An isoleucine on a hydrophobic loop marks this site on ketohydroxyglutarate aldolase from Cyanophyceae. The loop adjoins a helix and a set of strands bearing acidic side chains, and the binder is an antibody Fv. All structures and binding effects described here are computed predictions, and none is an experimental measurement.

Target sequence: MSDEQVQHIIVTVDDRNISVIPSIVAALESAGMKVEQVLPVIGIVTGEVSQSKLEELKSVPGVASVEIDRQMRAI

Starting antibody: VH: QVQLVQSGAEVKKPGSSVKVSCKASGYTFTSDFISWVRQAPGQGLEYLGIINPRYGNANYNEKFKGRVTITADKSTSTAYMELSSLRSEDTAVYYCARYGVRPRSGDYALDVWGQGTMVTVSS VL: DVVMTQSPLSLPVTLGQPASISCRSSQSLTSILGFTYLYWFQQRPGQSPRRLIYEGSNRASGVPDRFSGSGSGTDFTLKISRVEAEDVGVYYCMQDLTGPITFGQGTKLEIK

Modelled complex:
Amino acid sequence: MSDEQVQHIIVTVDDRNISVIPSIVAALESAGMKVEQVLPVIGIVTGEVSQSKLEELKSVPGVASVEIDRQMRAI
Amino acid sequence: QVQLVQSGAEVKKPGSSVKVSCKASGYTFTSDFISWVRQAPGQGLEYLGIINPRYGNANYNEKFKGRVTITADKSTSTAYMELSSLRSEDTAVYYCARYGVRPRSGDYALDVWGQGTMVTVSS
Amino acid sequence: DVVMTQSPLSLPVTLGQPASISCRSSQSLTSILGFTYLYWFQQRPGQSPRRLIYEGSNRASGVPDRFSGSGSGTDFTLKISRVEAEDVGVYYCMQDLTGPITFGQGTKLEIK
Repeated sequence: MSDEQVQHIIVTVDDRNISVIPSIVAALESAGMKVEQVLPVIGIVTGEVSQSKLEELKSVPGVASVEIDRQMRAI
Repeated sequence: QVQLVQSGAEVKKPGSSVKVSCKASGYTFTSDFISWVRQAPGQGLEYLGIINPRYGNANYNEKFKGRVTITADKSTSTAYMELSSLRSEDTAVYYCARYGVRPRSGDYALDVWGQGTMVTVSS
Repeated sequence: DVVMTQSPLSLPVTLGQPASISCRSSQSLTSILGFTYLYWFQQRPGQSPRRLIYEGSNRASGVPDRFSGSGSGTDFTLKISRVEAEDVGVYYCMQDLTGPITFGQGTKLEIK
């Protein structure tokens, strides 16, 4: 029940896997992430995931970290 | 009031090194990347490299690898770019710029720039 | 490296008239995943660059709506619907799909 909360997240790809980011994105999507942006030069994937799937994303091969993104304002 | 404030202008001789500082304020320093870009007089923009201040890992434009070192000091919220073995063609304004990673807020890519630091290399 | 080629390099424009700047990349900046890795920057005389457009067509905060970006693949355009005196400066396209980050040569916009 609490696992229905959607989190906006920032996924960091391991430095060794930047060249294969498209396959990592596909794996993240299969694990339940709705990808919003990919920043290939710095190895970052952003998007949304339900709280219940968050830990599964951390297990995707090539993922170094998953962070919950706090709401930010352009100022 | 996100702000990047750079160190002052420098005049250097060929063969020496320069270290430019970039002090960040108005945001959490470790939450975004810092990149360095230069502009020779009357010329365009040229990327040097980027650092993740959280972990200290840097990536460089291969054109400058071996001569450029980018570092970050979390305790002072300051990034540094050091360029060694200076040549006259390294005369340029050196900019730091935040590489934001938060597309929803518009804090994305090179969204905030420092004021620039003129480095003059003359014999 | 991805080569970014701007045209024209010099753009004299009558005040109040439209302006258009082209940027072509040596490889597609629209990834298989559908993201566009193209940005536009403005550098006014004596100032640091300022981001105008991100992801090909999105205006950055505080950028007037007379600025618009369009294009995909290897061909991108920045348009200013009605040039104002404060628009004088040099405009750069940039890509961040493939390292190193690269910029176009710049387009100098002047009021004639």

Antibody residues carry HC or LC for the heavy or light chain, and residues without either label belong to the target. Numbering runs sequentially along each chain and follows no antibody scheme.

At the start, that isoleucine, Ile42, lies against HC Phe33, HC Ile50 and HC Tyr99. CDR-H3 covers Gln37 and Leu39 and pairs its arginines with Glu36, Glu48 and Asp69, while CDR-L1 runs alongside Val35 to Val38. Each mutant is built on the best design so far, the incumbent, and compared with it.

## Mutant 1: LC position 33

Changing LC leucine 33 to serine is predicted to destabilize the complex. The leucine, in CDR-L1, rests on Val25 of the target helix. The mutant cannot be placed reliably, so its contacts are unknown, but a small polar serine probably covers a valine poorly. The starting design remains the incumbent.

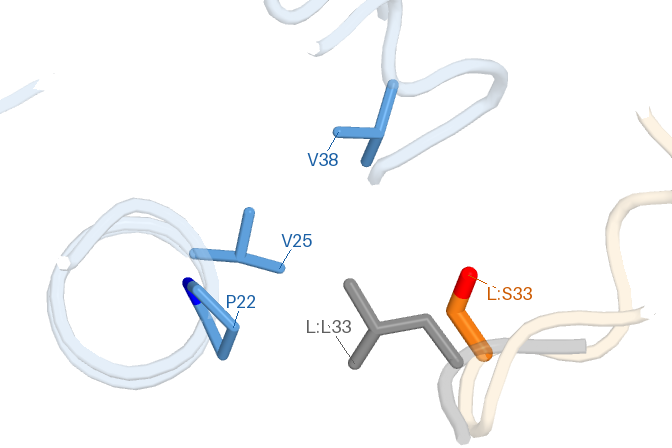
LC leucine 33 to serine, with the old side chain in gray, the new one in orange, and target Pro22, Val25 and Val38 in blue. These views use one predicted model apiece and draw its polar contacts as dashes; some don't hold up in repeat predictions, and the text doesn't count them.

## Mutant 2: HC 104 with LC 35 and 37

Together, HC arginine 104 to tyrosine, LC phenylalanine 35 to asparagine and LC tyrosine 37 to phenylalanine are predicted to destabilize the complex greatly. In the incumbent, HC Arg104 forms salt bridges with Glu36 and Glu48 and a hydrogen bond with His8. LC Phe35 lies along Val35 to Val38, and LC Tyr37 hydrogen bonds to the Val38 backbone.

No dependable structure emerges. A charge, an aromatic face and a hydroxyl disappear at once, so no single loss can be blamed, and the set is dropped.

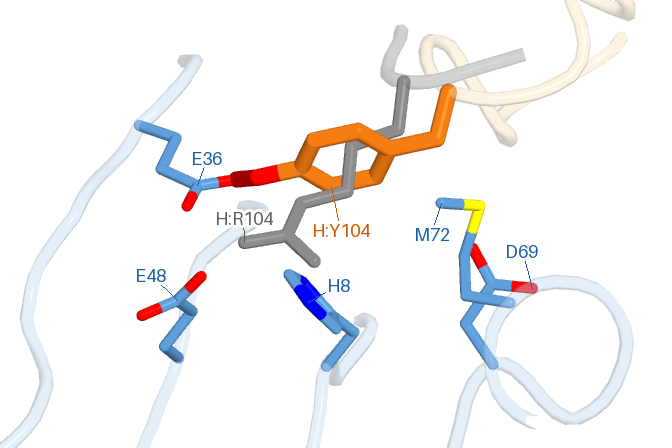
HC arginine 104 to tyrosine, with target His8, Glu36, Glu48 and Asp69.

## Mutant 3: LC position 33

With LC leucine 33 changed to methionine, predicted stability is about the same. Methionine touches Val25 just as leucine does. Read beside the serine result, this suggests that the position needs a sizeable nonpolar side chain but is flexible about its shape. Leucine stays.

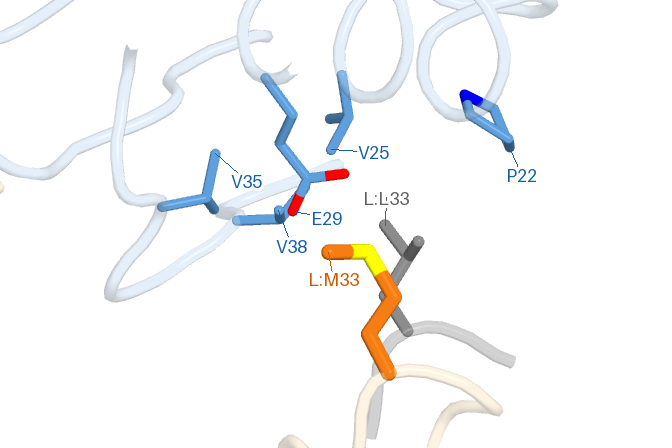
LC leucine 33 to methionine, near target Pro22, Val25, Glu29 and Val35.

## Mutant 4: HC position 99

The mutation of HC tyrosine 99 to methionine is predicted to destabilize the complex and is not kept. This CDR-H3 tyrosine presses against Ile42. A flexible methionine may be a poor substitute for a rigid, flat ring, although the mutant's placement is too uncertain to show this.

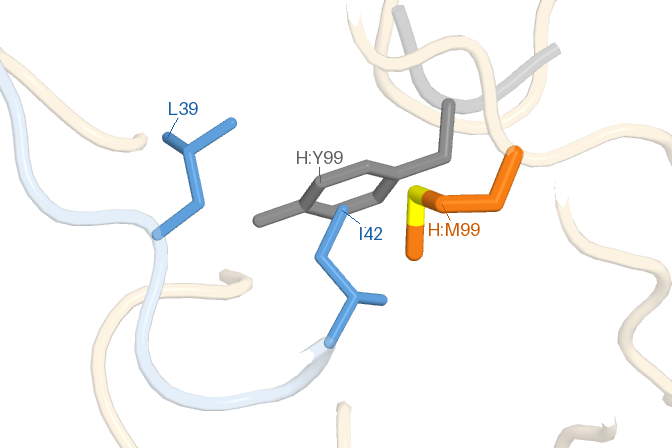
HC tyrosine 99 to methionine, beside target Leu39 and Ile42.

## Mutant 5: HC 104 with LC 35 and 96

A large destabilization is predicted for HC arginine 104 to serine, LC phenylalanine 35 to lysine and LC aspartate 96 to tryptophan. Serine cannot reproduce the arginine's salt bridges, and lysine puts a charge where a ring lay along the strand. LC Asp96, in CDR-L3, only grazes Pro40 and Val41, and tryptophan might not fit there. Without a trustworthy model of the complex, these remain guesses. The incumbent holds.

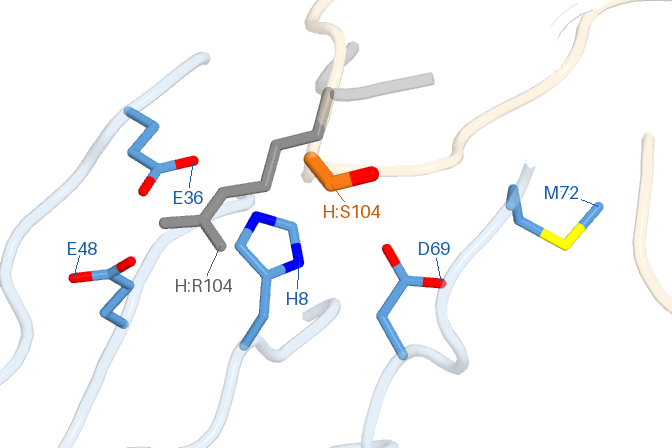
HC arginine 104 to serine, laid onto the earlier design's pose, with target His8, Glu36, Glu48 and Asp69.

## Mutant 6: LC position 31

Changing LC serine 31 to phenylalanine is predicted to stabilize the complex greatly. The serine has no lasting contact with the target, whereas the ring settles among Ile18, Ile21, Pro22 and Pro40. Its CDR-L1 neighbors also engage, with LC Ile32 gaining Pro22 and Val25 and LC Leu33 gaining Val35.

Because the mutation is made alone, the credit is its own. The likely reason is that the ring buries a nonpolar patch that serine leaves uncovered. This mutant becomes the incumbent.

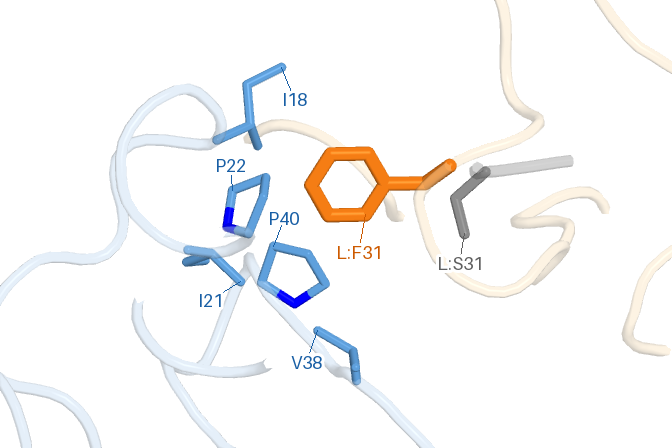
LC serine 31 to phenylalanine, among target Ile18, Ile21, Pro22, Val38 and Pro40.

## Mutant 7: HC 33 and 104 with LC 31

The combination of HC phenylalanine 33 to tryptophan, HC arginine 104 to glycine and LC phenylalanine 31 to threonine is predicted to destabilize the complex severely. HC Trp33 keeps Ile42 but loses Ile44. HC Gly104 offers a backbone hydrogen bond to Glu36 in place of the salt bridges. LC Thr31 leaves the nonpolar patch vacant, LC Ile32 loses Pro22 and Val25, and the antibody shifts on the target.

Losing the LC ring is a plausible cause, but this mutant cannot separate it from the other changes. None is retained.

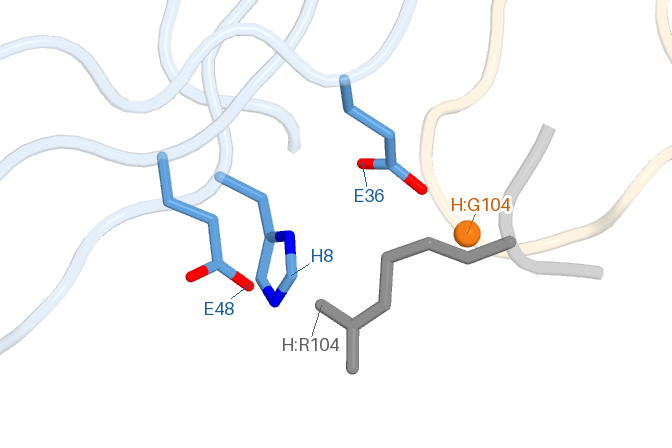
HC arginine 104 to glycine, with target His8, Glu36 and Glu48.

## Mutant 8: HC 104 with LC 35 and 36

HC arginine 104 to tyrosine, LC phenylalanine 35 to leucine and LC threonine 36 to isoleucine leave predicted stability essentially unchanged. HC Tyr104 trades the salt bridges for contact with His8 and a hydrogen bond to Asp69. LC Leu35 keeps Gln37 and Val38 but loses Glu36, LC position 36 stays out of contact, and LC Phe31 loses Pro40.

The arginine is therefore replaceable in this setting, which cautions against blaming it alone for mutant 2. The incumbent stays.

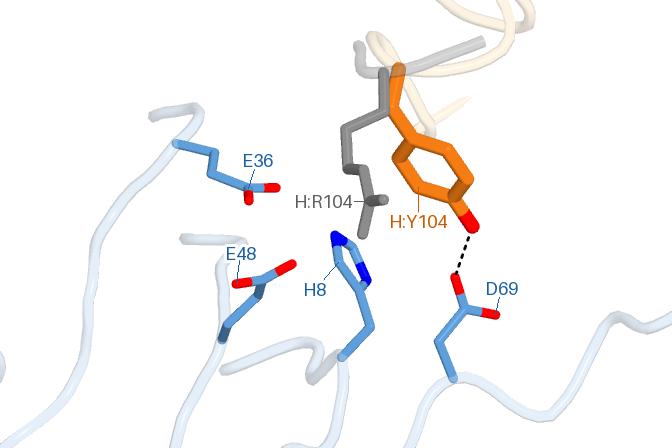
HC arginine 104 to tyrosine, near target His8, Glu36, Glu48 and Asp69.

## Mutant 9: HC position 50

Mutating HC isoleucine 50 to tyrosine is predicted to be neutral. In the incumbent, this CDR-H2 isoleucine only brushes Ile42. Tyrosine lies against Val41 and Ile42 and hydrogen bonds to Arg16 and the Val41 backbone. The added contacts bring no clear benefit, perhaps because polar groups must give up bonds to water to form them. Isoleucine is retained.

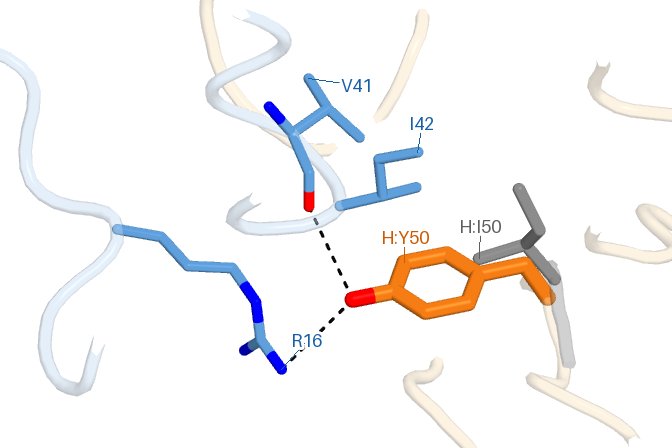
HC isoleucine 50 to tyrosine, with target Arg16, Val41 and Ile42.

## Mutant 10: HC 101 with LC 98

Predicted stability hardly moves with HC valine 101 to tryptophan and LC threonine 98 to phenylalanine. The tryptophan extends the valine's contact with Leu39 to Ile10, Ile42 and Thr46, and its backbone bonds to Gln37. LC Phe98 rests on Ile18, which threonine scarcely reaches. However, HC Arg104 loses its salt bridge to Glu36 and HC Ser31 loses Gln71, so gains and losses may cancel. Neither mutation is carried forward.

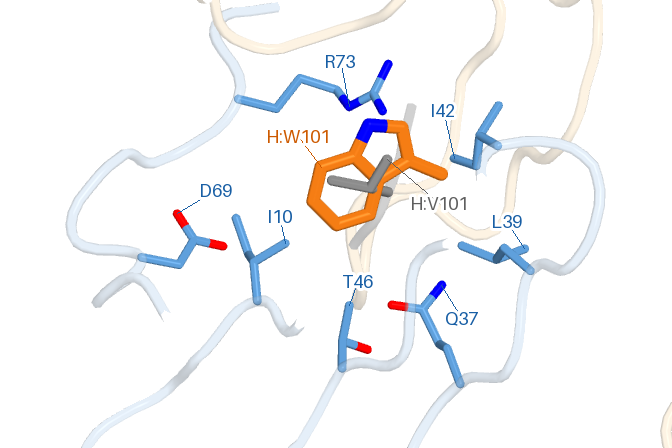
HC valine 101 to tryptophan, among target Ile10, Gln37, Leu39, Ile42 and Thr46.

## Mutant 11: LC position 31

Changing LC phenylalanine 31 to tyrosine is predicted neither to stabilize nor to destabilize the complex. Tyrosine keeps Pro22 and Pro40 and exchanges Ile18 and Ile21 for Val38. The patch appears to accept either ring, with somewhat different packing when a hydroxyl is present. Phenylalanine stays.

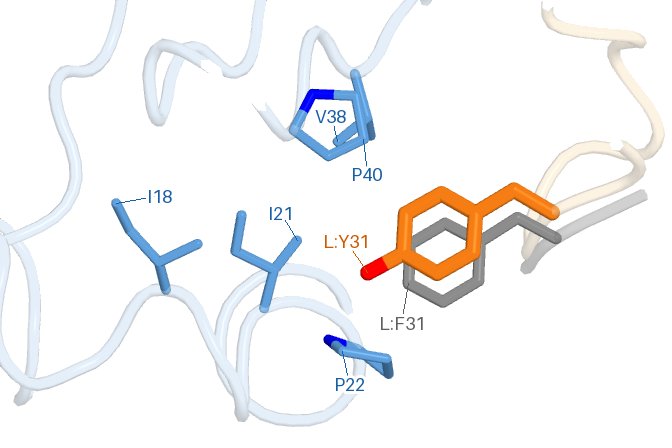
LC phenylalanine 31 to tyrosine, with target Ile18, Ile21, Pro22, Val38 and Pro40.

## Mutant 12: LC position 31

On its own, LC phenylalanine 31 to threonine is predicted to destabilize the complex greatly. The ring's contacts with Ile18, Ile21, Pro22 and Pro40 vanish, and LC Ile32 loses Pro22. New CDR-H2 contacts with Ile42, Ser65 and Glu67 do not compensate. Threonine seems too short to cover the patch, and this mutation could by itself account for mutant 7. The incumbent is unchanged.

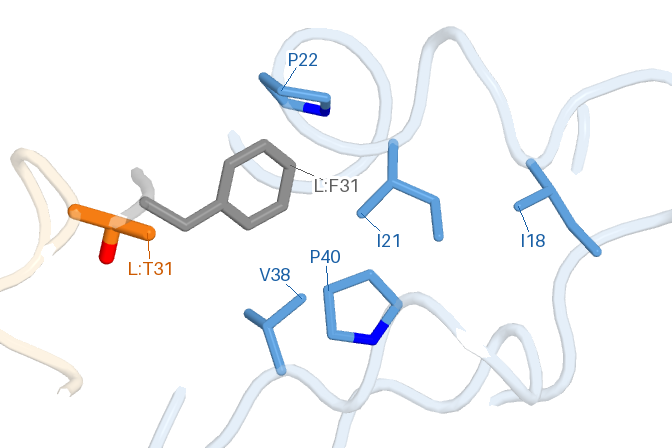
LC phenylalanine 31 to threonine, near target Ile18, Ile21, Pro22 and Pro40.

## Mutant 13: LC position 27

No appreciable change in stability is predicted for LC glutamine 27 to valine. The glutamine only skims Ile18, and valine makes no persistent contact. A position on the rim probably has little to lose, and the mutation is not adopted.

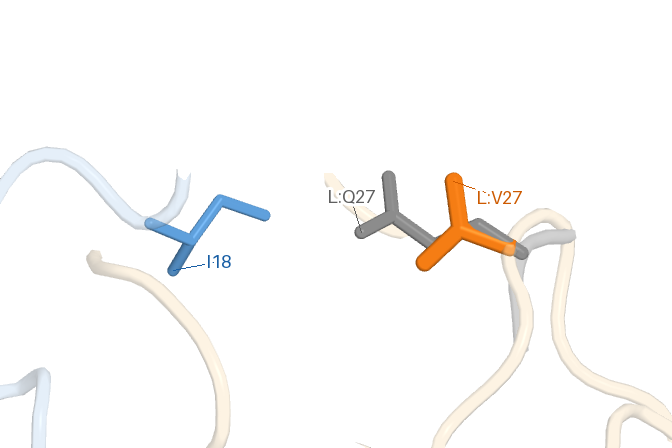
LC glutamine 27 to valine, with target Ile18.

## Mutant 14: HC 33 and 108 with LC 99

Together, HC phenylalanine 33 to tyrosine, HC tyrosine 108 to valine and LC glycine 99 to glutamine are predicted to stabilize the complex. HC Tyr33 keeps Ile42 but not Ile44, and HC Val108 gives up Leu39 and only just reaches Gln37. In CDR-L3, where glycine hardly meets Val41, LC Gln99 lies against it and hydrogen bonds to its backbone. Elsewhere, HC Ile50 closes on Ile42 and LC Ile32 gains Val38.

The glutamine is an appealing explanation, but no mutant isolates it. All three mutations pass into the new incumbent.

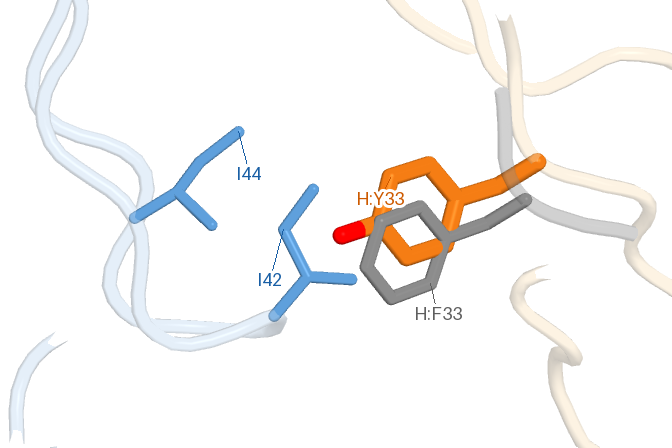
HC phenylalanine 33 to tyrosine, beside target Ile42 and Ile44.

## Mutant 15: HC 50 and 103 with LC 31

HC isoleucine 50 to methionine, HC proline 103 to serine and LC phenylalanine 31 to asparagine are jointly predicted to destabilize the complex. HC Met50 still touches Ile42, while HC Ser103 keeps Gln37 but loses Glu36. LC Asn31 fails to engage the nonpolar patch, and LC Ile32 loses Val25 and Val38. This fits the behavior of other small polar residues at LC position 31, though removing the proline may also loosen CDR-H3. The set is discarded.

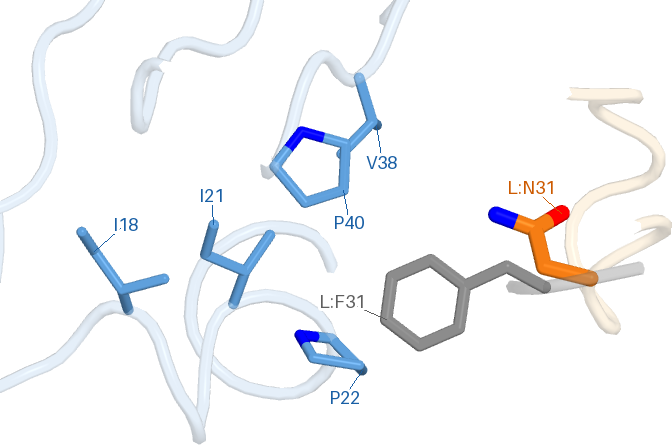
LC phenylalanine 31 to asparagine, with target Ile18, Ile21, Pro22 and Pro40.

## Mutant 16: HC 31 and 101 with LC 35

The complex is predicted to be about equally stable after HC serine 31 to asparagine, HC valine 101 to isoleucine and LC phenylalanine 35 to tryptophan. HC Asn31 still meets Gln71, and HC Ile101 still meets Leu39 and Ile44. LC Trp35 keeps Glu36 and Gln37 but loses Val35 and Val38, so a larger ring need not reach more of the target. The incumbent stands.

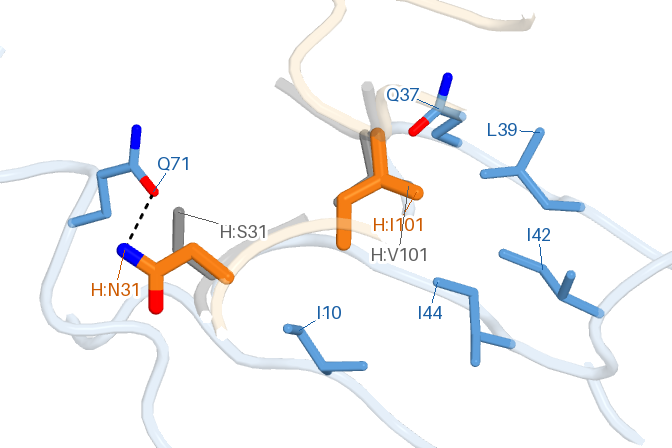
HC valine 101 to isoleucine and HC serine 31 to asparagine, with target Leu39, Ile42, Ile44 and Gln71.

## Mutant 17: HC 101 and 105

Pairing HC valine 101 to isoleucine with HC serine 105 to tyrosine is predicted to stabilize the complex. The isoleucine preserves contact with Leu39 and Ile44. Where serine has no regular partner, HC Tyr105 lies against Arg73 and Ile75 at the target's C-terminal end and forms backbone hydrogen bonds with Arg73. HC Thr28 gains Gln71. The possible costs are that HC Arg104 loses its bridge to Glu48 and HC Arg98 comes near the similarly charged Arg73.

Since the isoleucine also appears in neutral mutant 16, the tyrosine is the likelier contributor, although it is never tested alone. Both mutations are kept.

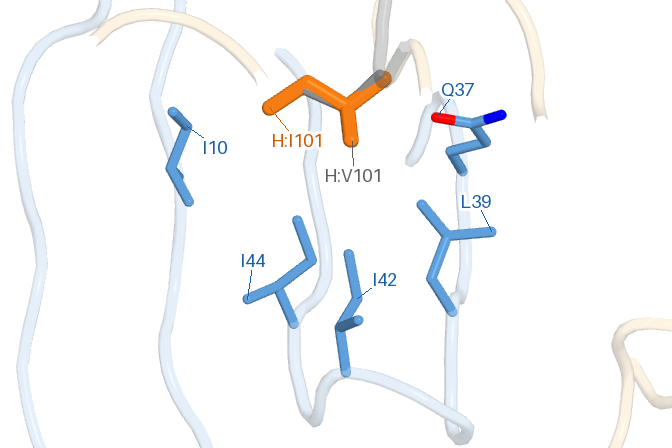
HC valine 101 to isoleucine, among target Ile10, Gln37, Leu39, Ile42 and Ile44.

## The resulting antibody and its site

Mutant 17 is the best design overall. Its interface is modelled with confidence, and its complex is predicted to be far more stable than the starting one. It carries LC Phe31 from mutant 6, HC Tyr33, HC Val108 and LC Gln99 from mutant 14, and its own HC Ile101 and HC Tyr105.

Final antibody: VH: QVQLVQSGAEVKKPGSSVKVSCKASGYTFTSDYISWVRQAPGQGLEYLGIINPRYGNANYNEKFKGRVTITADKSTSTAYMELSSLRSEDTAVYYCARYGIRPRYGDVALDVWGQGTMVTVSS VL: DVVMTQSPLSLPVTLGQPASISCRSSQSLTFILGFTYLYWFQQRPGQSPRRLIYEGSNRASGVPDRFSGSGSGTDFTLKISRVEAEDVGVYYCMQDLTQPITFGQGTKLEIK

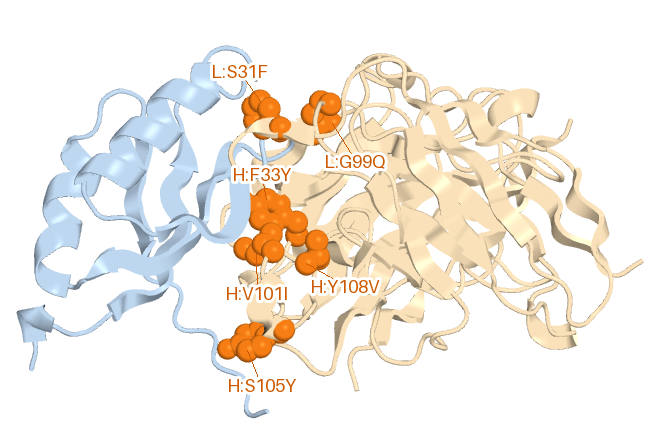
The whole final complex, with the target in pale blue, the antibody in pale orange and side chains that differ from the start as orange spheres.

The predictions most clearly favor an aromatic ring, phenylalanine or tyrosine, at LC position 31, covering the nonpolar patch around Pro22. Nearby, they favor leucine or methionine at LC position 33. The better designs also keep a hydrophobic residue at LC position 35 and the bond from LC Tyr37 to the Val38 backbone.

Around Ile42 and Leu39, the favored arrangement has rings at HC positions 33 and 99 and a nonpolar side chain at HC position 101. LC Gln99 at Val41 and HC Tyr105 at Arg73 extend the interface, though their support comes only from combined mutations. HC Arg54, HC Arg102 and HC Arg104 meet the target's acidic residues, with tyrosine tolerated at HC position 104 in one combination.

The predictions argue against small polar residues at LC positions 31 and 33, against methionine at HC position 99, and against combinations that remove HC Arg104 while making LC position 35 polar. Added bulk at HC positions 50 and 101 brings more contacts without an evident gain in predicted stability.